# Reshaping a nanobody against the growth inhibitor PemK

The target is PemK from Burkholderiaceae: MDDGIPEAGEVWWVQLAPTMGAEQSGKRPFLVISPKAVNGVIHRVIGVTISRTNHEWQTEIPLSTLPEPCVAQADQIRSVDIEARNAEFRGHKVTEAELESVREAVRPLIGL

The starting nanobody is: QVQLQESGGGLVQAGGSLRLSCAASGTISNILSDGWYRQAPGKQREWVAGIFRSGTTMYADFVKGRFTISRDNAKNTVFLQMNSLKPEDTAVYYCNRGTEDYDFGEGPWGKGTQVTVSS

Folding the sequences together gives this model.
């Protein structure tokens, strides 16, 4: 936050590389789920993408604090170098309950 | 350019109903979602309900089944049916539209419509 290290529950806009066949060159919202202590040590954050489309999958968690209807995509796990991806914090943070729901949705996807 | 105009607010007694409308003008393609938000004096704007392009709806916990969001694509209009209104529902209600033409959070808001619920 004040030291520029993302905290769990914060939404950061990050520059994602375009994918083949679909061009998405702008910054996209990304929900940080890794703890600040880890983020500050490894200089990368672990998180999930946020989408303005909803497919009614169990891995999609509604978020209530953002300026558009959206879901966190627990199956879209990313490790992001904050500096290399030109990441920007715009002051948005999900609720603690929403963060916990996303973390719980991630657990079975990685065998925990 | 998308422009949004809310209507249907007013003064109602507790237990009453109101139906808000959000008329959108401009292109009707590339719509991702529509949302309703509210802001009471001295408080931050908070989400109330959303409807995605797919038709899937979401509601804030405090709604508890009292409100229903719907969309009429032919009229380019989004509605919020509010039943069993309580004094704590008093706020200015805003609509918002997500489209592919705007980055997340950069799209337009309506000017709002006042809802006042008296005890």
């Amino acid at each position: 936050m004040d030291d520029g290290i993302p905290e769990a529950g914060e939404v950061w806009w990050v520059q994602l590389a375009p994918t083949m066949g679909a061009e998405q060159s702008g910054k996209r919202p990304f929900l940080v789920i890794s703890p600040k202590a880890v983020n500050g040590v490894i200089h990368r954050v672990i998180g999930v993408t946020i989408s303005r489309t909803n497919h009614e999958w169990q891995t999609e968690i509604p978020l209530s604090t953002l300026p558009e209807p959206c879901v966190a995509q627990a199956d879209q796990i990313r490790s992001v170098d904050i500096e290399a991806r030109n990441a920007e914090f715009r002051g948005h943070k999900v609720t603690e309950a929403e963060l916990e729901s996303v973390r719980e949705a991630v657990r079975p996807l990685i065998g925990l | 350019q998308v422009q949004l105009q809310e209507s249907g607010g007013g003064l109602v007694q507790a237990g009453g109903s109101l139906r808000l409308s959000c008329a959108a003008s401009g292109t009707i393609s590339n719509i991702l979602s529509d949302g309703w938000y509210r802001q009471a004096p001295g408080k931050q704007r908070e989400w109330v309900a959303g409807i995605f392009r797919s038709g899937t709806t979401m509601y804030a916990d405090f709604v508890k089944g009292r409100f229903t969001i719907s969309r009429d694509n032919a009229k380019n209009t989004v509605f919020l049916q509010m039943n069993s209104l309580k004094p704590e529902d008093t706020a200015v209600y805003y609509c918002n539209r997500g489209t592919e033409d705007y980055d997340f959070g950069e799209g337009p808001w309506g000017k709002g419509t006042q809802v006042t619920v008296s005890s």

The site centers on two PemK loops, one carrying Arg52 and Asn54, the other running through Pro67, Glu68, Pro69 and Cys70. The binder's Phe52, in CDR2, spans both. Its Phe104, in CDR3, also reaches the target's strand residues Trp13, Pro29 and Ile50, while the CDR3 backbone hydrogen-bonds to PemK's Arg52 and Glu68.

Residues are numbered sequentially along each chain, not by an antibody scheme. Every structure and outcome here is predicted rather than measured.

## 1. Positions 32, 56 and 104

The first candidate puts valine in place of Leu32, phenylalanine in place of Thr56 and tyrosine in place of Phe104. It ranks far lower than the starting design, with no reliable binding pose.

Phenylalanine cannot reproduce Thr56's hydrogen bond to the target's Glu56, and tyrosine brings a hydroxyl into the largely nonpolar surroundings of Phe104. Either could be costly.

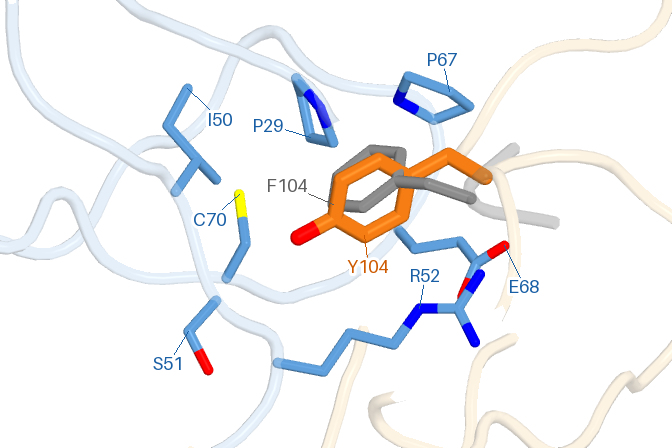
Tyrosine (new, orange) in place of Phe104 (old, gray), with target residues including Pro29, Ile50 and Arg52 in blue. Dashes in these pictures mark polar contacts in a single prediction; the text goes by what most predictions agree on, which may be fewer bonds.

## 2. Positions 32, 103 and 106

With phenylalanine in place of Leu32, asparagine in place of Asp103 and serine in place of Glu106, predicted affinity falls sharply.

Glu106 forms a salt bridge with PemK's Arg90 that serine cannot keep, and a ring at 32 may crowd the target's Arg52. The new complex is too uncertain to confirm either idea.

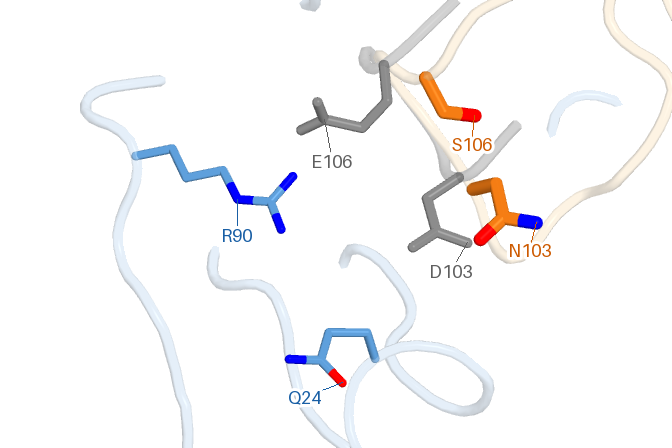
Asparagine in place of Asp103 and serine in place of Glu106, with the target's Gln24 and Arg90.

## 3. Positions 52, 54 and 102

Next come leucine in place of Phe52, threonine in place of Ser54 and phenylalanine in place of Tyr102. The calculation strongly disfavors them and finds no convincing pose.

The binder's Phe52 lies against PemK's Arg52, Asn54 and Pro69 through Val71. Leucine may cover that surface less well than a broad, flat ring.

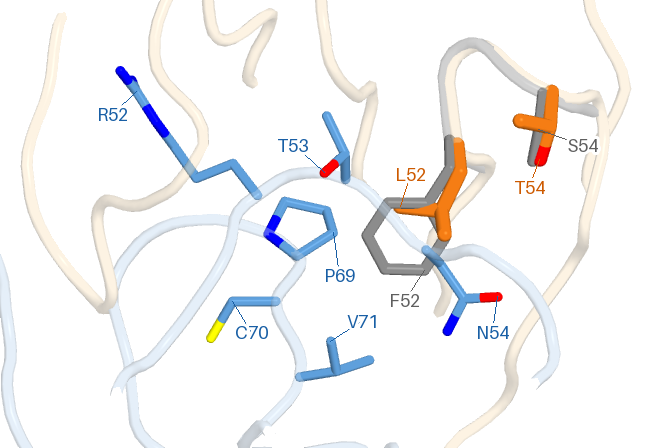
Leucine in place of Phe52 and threonine in place of Ser54, overlaid on the earlier pose beside the target's Arg52, Asn54 and Pro69.

## 4. Positions 98, 103 and 105

Arginine in place of Gly98, glutamate in place of Asp103 and arginine in place of Gly105 are predicted to destabilize the complex severely.

Both glycines sit by the target's Glu68, and Gly105 bonds to it through its backbone. Arginine might seem a natural partner for that acid, but no dependable pose emerges, perhaps for lack of room.

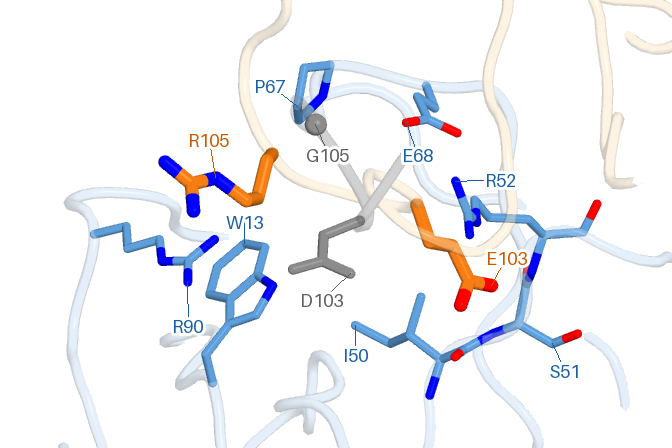
Glutamate in place of Asp103 and arginine in place of Gly105, overlaid on the earlier pose with the target's Arg52, Glu68 and Arg90.

## 5. Positions 34, 54 and 96

This candidate carries methionine in place of Asp34, tyrosine in place of Ser54 and leucine in place of Asn96. It ranks much lower.

The original polar residues only graze PemK, at Asn54 and the Pro67 to Pro69 loop. Those faint contacts do not explain the loss, and the new pose is unreliable.

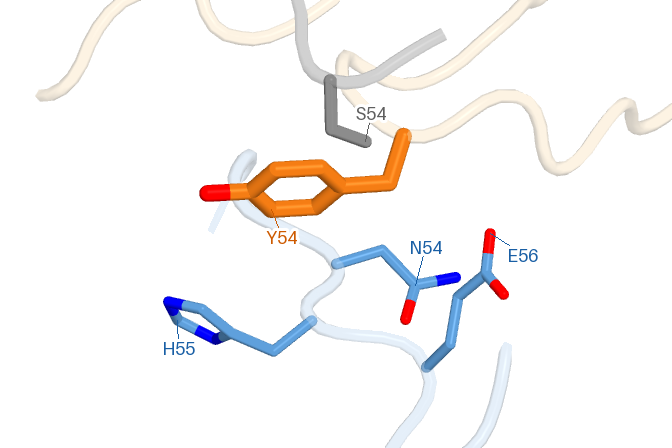
Tyrosine in place of Ser54, with the target's Asn54, His55 and Glu56.

## 6. Positions 56, 100 and 102

With serine in place of Thr56, lysine in place of Glu100 and valine in place of Tyr102, predicted affinity rises. This candidate becomes the current lead.

Ser56 still rests against the target's Glu56 but now hydrogen-bonds to its Asn54. Lys100 brushes PemK's Gln24, where glutamate brushed Arg52. Val102 keeps the backbone bond to Arg52, which evidently needs no aromatic ring. The gain cannot be assigned to any one substitution.

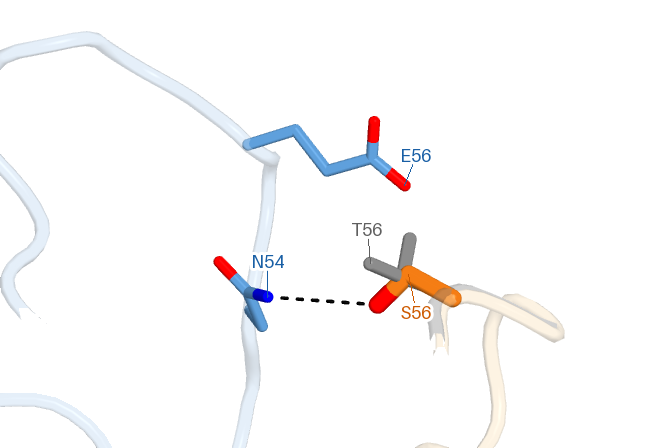
Serine in place of Thr56, with the target's Asn54 and Glu56.

## 7. Positions 54, 103 and 105

The current lead receives tyrosine in place of Ser54, leucine in place of Asp103 and histidine in place of Gly105. The result is heavily disfavored by the calculation.

In the lead, these positions hydrogen-bond to PemK's Asn54 backbone, Gln24 and Glu68, respectively. All those bonds disappear. Tyr54 leans on the target's His55, Leu103 settles against its Pro29, Ile50 and neighbors, and His105 hardly makes contact. The binder's Tyr37 also loses its bonds to the target backbone at Leu66 and Pro67. New packing, including some from the framework, apparently fails to compensate.

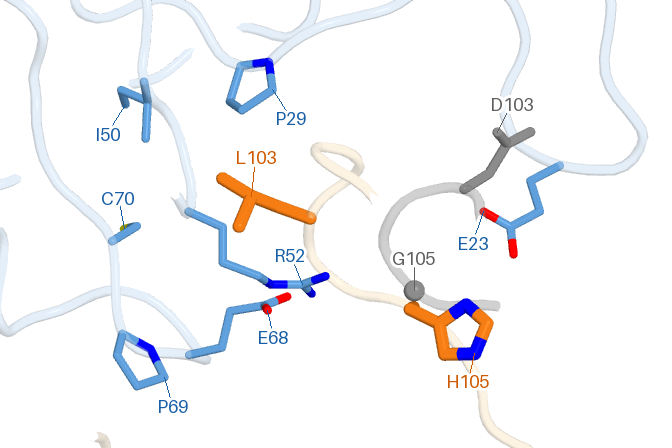
Leucine in place of Asp103 and histidine in place of Gly105, with the old binder overlaid on the new pose near the target's Pro29, Ile50 and Glu68.

## 8. Positions 56, 103 and 105

Arginine in place of Ser56, glutamine in place of Asp103 and tyrosine in place of Gly105 send predicted affinity steeply down.

No trustworthy pose results. A long arginine may forfeit serine's close hydrogen bond to PemK's Asn54, while tyrosine could push the backbone at 105 away from the target's Glu68.

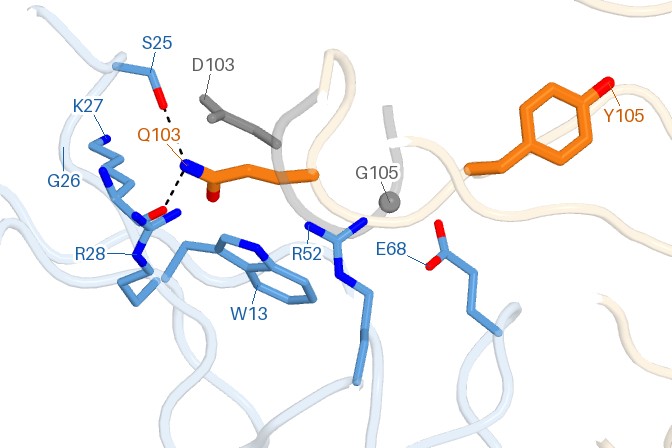
Glutamine in place of Asp103 and tyrosine in place of Gly105, with target residues including Trp13, Ser25 and Glu68.

## 9. Positions 50, 96 and 102

Here the binder has methionine in place of Gly50, tyrosine in place of Asn96 and tryptophan in place of Val102. It ranks far below the current lead and cannot be placed with confidence.

In the lead, Gly50 skims PemK's Pro69, Asn96 bonds to the backbone of its Pro67, and Val102 holds its Arg52 through the main chain. Every replacement is larger, so crowding is a plausible cause.

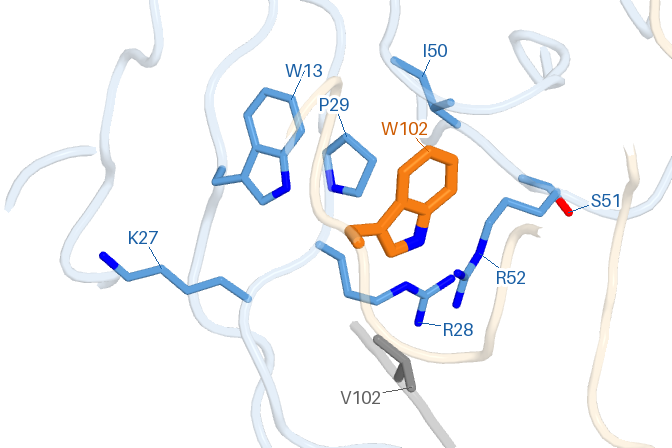
Tryptophan in place of Val102, overlaid on the earlier pose with the target's Trp13, Pro29 and Arg52.

## 10. Positions 98 and 99

Alanine in place of Gly98 and leucine in place of Thr99 are favored by the calculation, and both join the current lead.

Alanine's methyl group turns a glancing contact with the target's Glu68 into packing, possibly filling a small gap. Leu99 preserves the backbone bond to PemK's Arg52, and the binder's Met58 gains contact with the target's Val71.

There are losses too. Tyr37 and Ser54 give up bonds to the target backbone at Pro67 and Asn54, and Phe104 leaves PemK's Ile50, so the contacts explain the gain only partly.

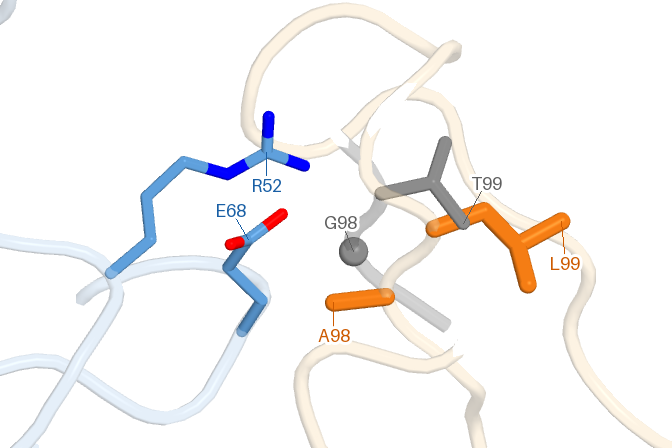
Alanine in place of Gly98 and leucine in place of Thr99, with the target's Arg52 and Glu68.

## 11. Positions 52, 104 and 105

This candidate has serine in place of Phe52, leucine in place of Phe104 and serine in place of Gly105. Predicted affinity falls a long way, and the pose becomes uncertain.

Both rings that bridge the target's loops are gone. The smaller replacements probably leave nonpolar surface uncovered around PemK's Pro69, Trp13 and Pro29.

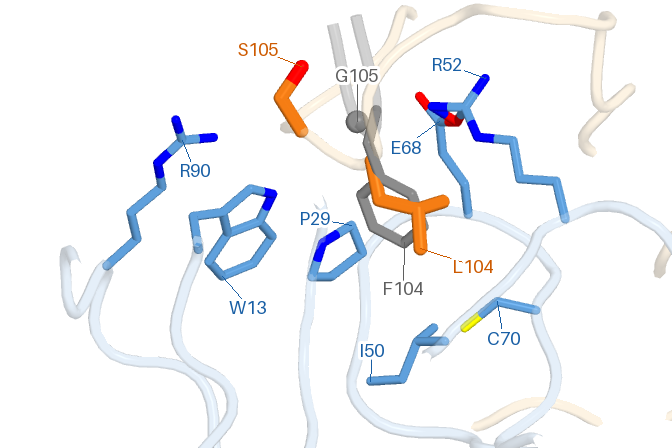
Leucine in place of Phe104 and serine in place of Gly105, with the target's Trp13, Pro29 and Glu68.

## 12. Positions 34, 103 and 105

Leucine in place of Asp34, glycine in place of Asp103 and isoleucine in place of Gly105 are predicted to destabilize the complex greatly.

The two aspartates make only marginal contact in the current lead, whereas Gly105 bonds to PemK's Glu68. Branched isoleucine may resist a backbone shape that glycine adopts easily, though there is no reliable pose to check.

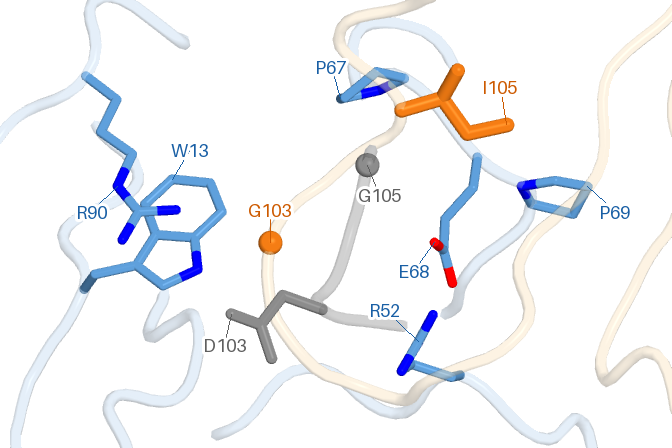
Glycine in place of Asp103 and isoleucine in place of Gly105, overlaid on the earlier pose with the target's Arg52, Pro67 and Glu68.

## 13. Positions 33, 52 and 99

With arginine in place of Ser33, tyrosine in place of Phe52 and phenylalanine in place of Leu99, the binder ranks much lower and finds no clear pose.

Ser33 and Phe52 both press on the target's Pro69. That shared surface may have little space for a long, charged side chain or an added hydroxyl.

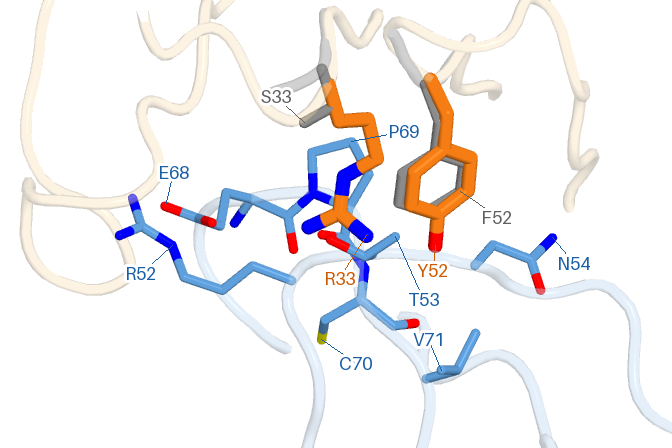
Tyrosine in place of Phe52 and arginine in place of Ser33, overlaid on the earlier pose with the target's Arg52, Asn54 and Pro69.

## 14. Positions 33, 104 and 105

The substitutions are threonine in place of Ser33, isoleucine in place of Phe104 and aspartate in place of Gly105. The calculation disfavors them by a wide margin, leaving the pose unresolved.

Isoleucine is hydrophobic but may lack the ring's reach across PemK's Trp13 and Pro29. Aspartate would also put a negative charge beside the target's Glu68.

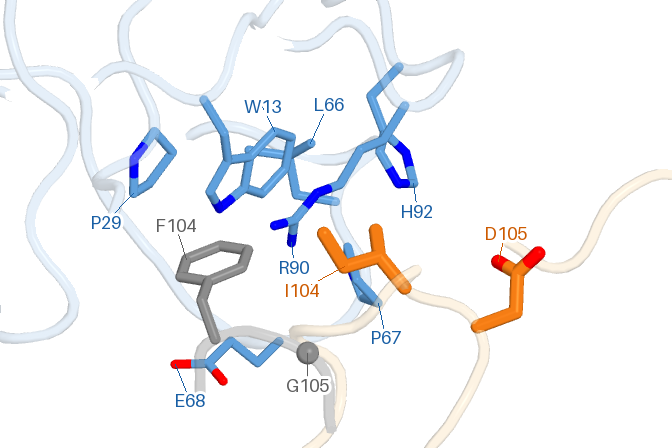
Isoleucine in place of Phe104 and aspartate in place of Gly105, overlaid on the earlier pose with the target's Trp13, Pro29 and Glu68.

## 15. Positions 31, 32 and 54

This candidate combines valine in place of Ile31, valine in place of Leu32 and asparagine in place of Ser54. It ranks higher and takes over as the current lead.

The binder's new Asn54 hydrogen-bonds to the backbone of PemK's own Asn54, restoring a link that serine had lost, perhaps through its longer reach. Val32 stays against the target's Arg52, and position 31 has no consistent contact before or after. The binder's Asn96 loses its bond to PemK's Pro67 backbone. The restored link is an appealing explanation, but it is not tested alone.

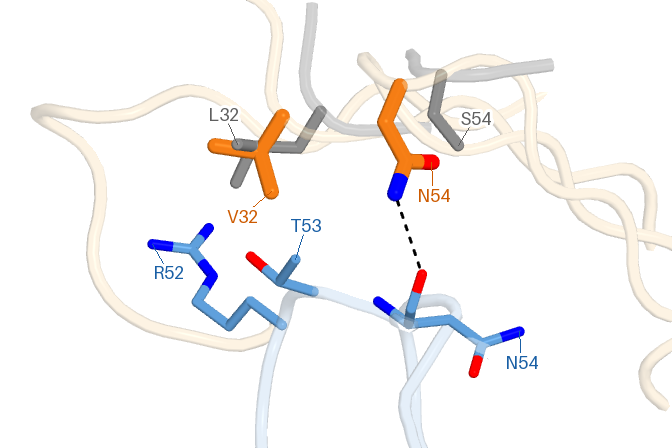
Valine in place of Leu32 and asparagine in place of Ser54, with the target's Arg52, Thr53 and Asn54.

## 16. Positions 33, 101 and 105

With tyrosine in place of Ser33, histidine in place of Asp101 and glutamine in place of Gly105, predicted affinity drops sharply.

No credible pose is found. Asp101 has no lasting target contact, so suspicion falls on the added bulk at 33 and 105, next to PemK's Pro69 and Glu68.

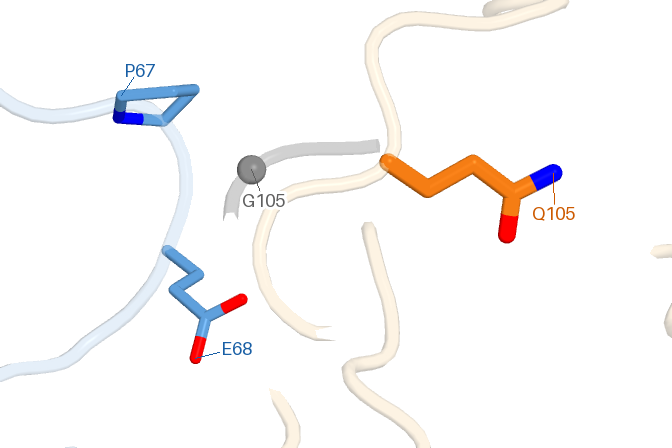
Glutamine in place of Gly105, overlaid on the earlier pose with the target's Pro67 and Glu68.

## What PemK wants from a binder

Candidate 15, which also carries the substitutions from candidates 6 and 10, is the best overall. It ranks far higher than the start and has a confidently predicted interface.

Its sequence is: QVQLQESGGGLVQAGGSLRLSCAASGTISNVVSDGWYRQAPGKQREWVAGIFRNGSTMYADFVKGRFTISRDNAKNTVFLQMNSLKPEDTAVYYCNRALKDVDFGEGPWGKGTQVTVSS

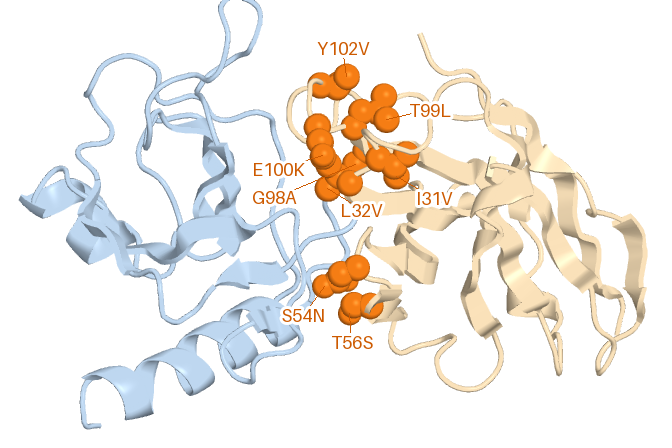
The final complex, with PemK pale blue, the binder pale orange and side chains that differ from the start as orange spheres.

The predictions favor phenylalanine at binder positions 52 and 104, covering the target's loops and nonpolar strand residues, and glycine at 105, bonding to PemK's Glu68. Every candidate that alters one of these ranks far lower, although substitutions always come in groups, so individual roles remain inferences.

Around that core, the calculation prefers small side chains: Ser33 against the target's Pro69 and Ala98 against its Glu68. Compact polar residues suit binder positions 54 and 56, where they hydrogen-bond to PemK's loop at Asn54 and Glu56. The best design also retains Asp103, now bonded to the target's Ser25, and Glu106, paired with its Arg90. The binder's Tyr37, Trp47 and Met58 add support along PemK's Pro62 to Pro69 stretch.

Binder positions 99 and 102 hold the target's Arg52 through their backbones and accept leucine and valine, while valine at 32 is enough to pack against it. Overall, the predictions argue against adding bulk beside PemK's Pro67 to Pro69 loop, replacing either phenylalanine, or trading hydrogen bonds for more hydrophobic contact.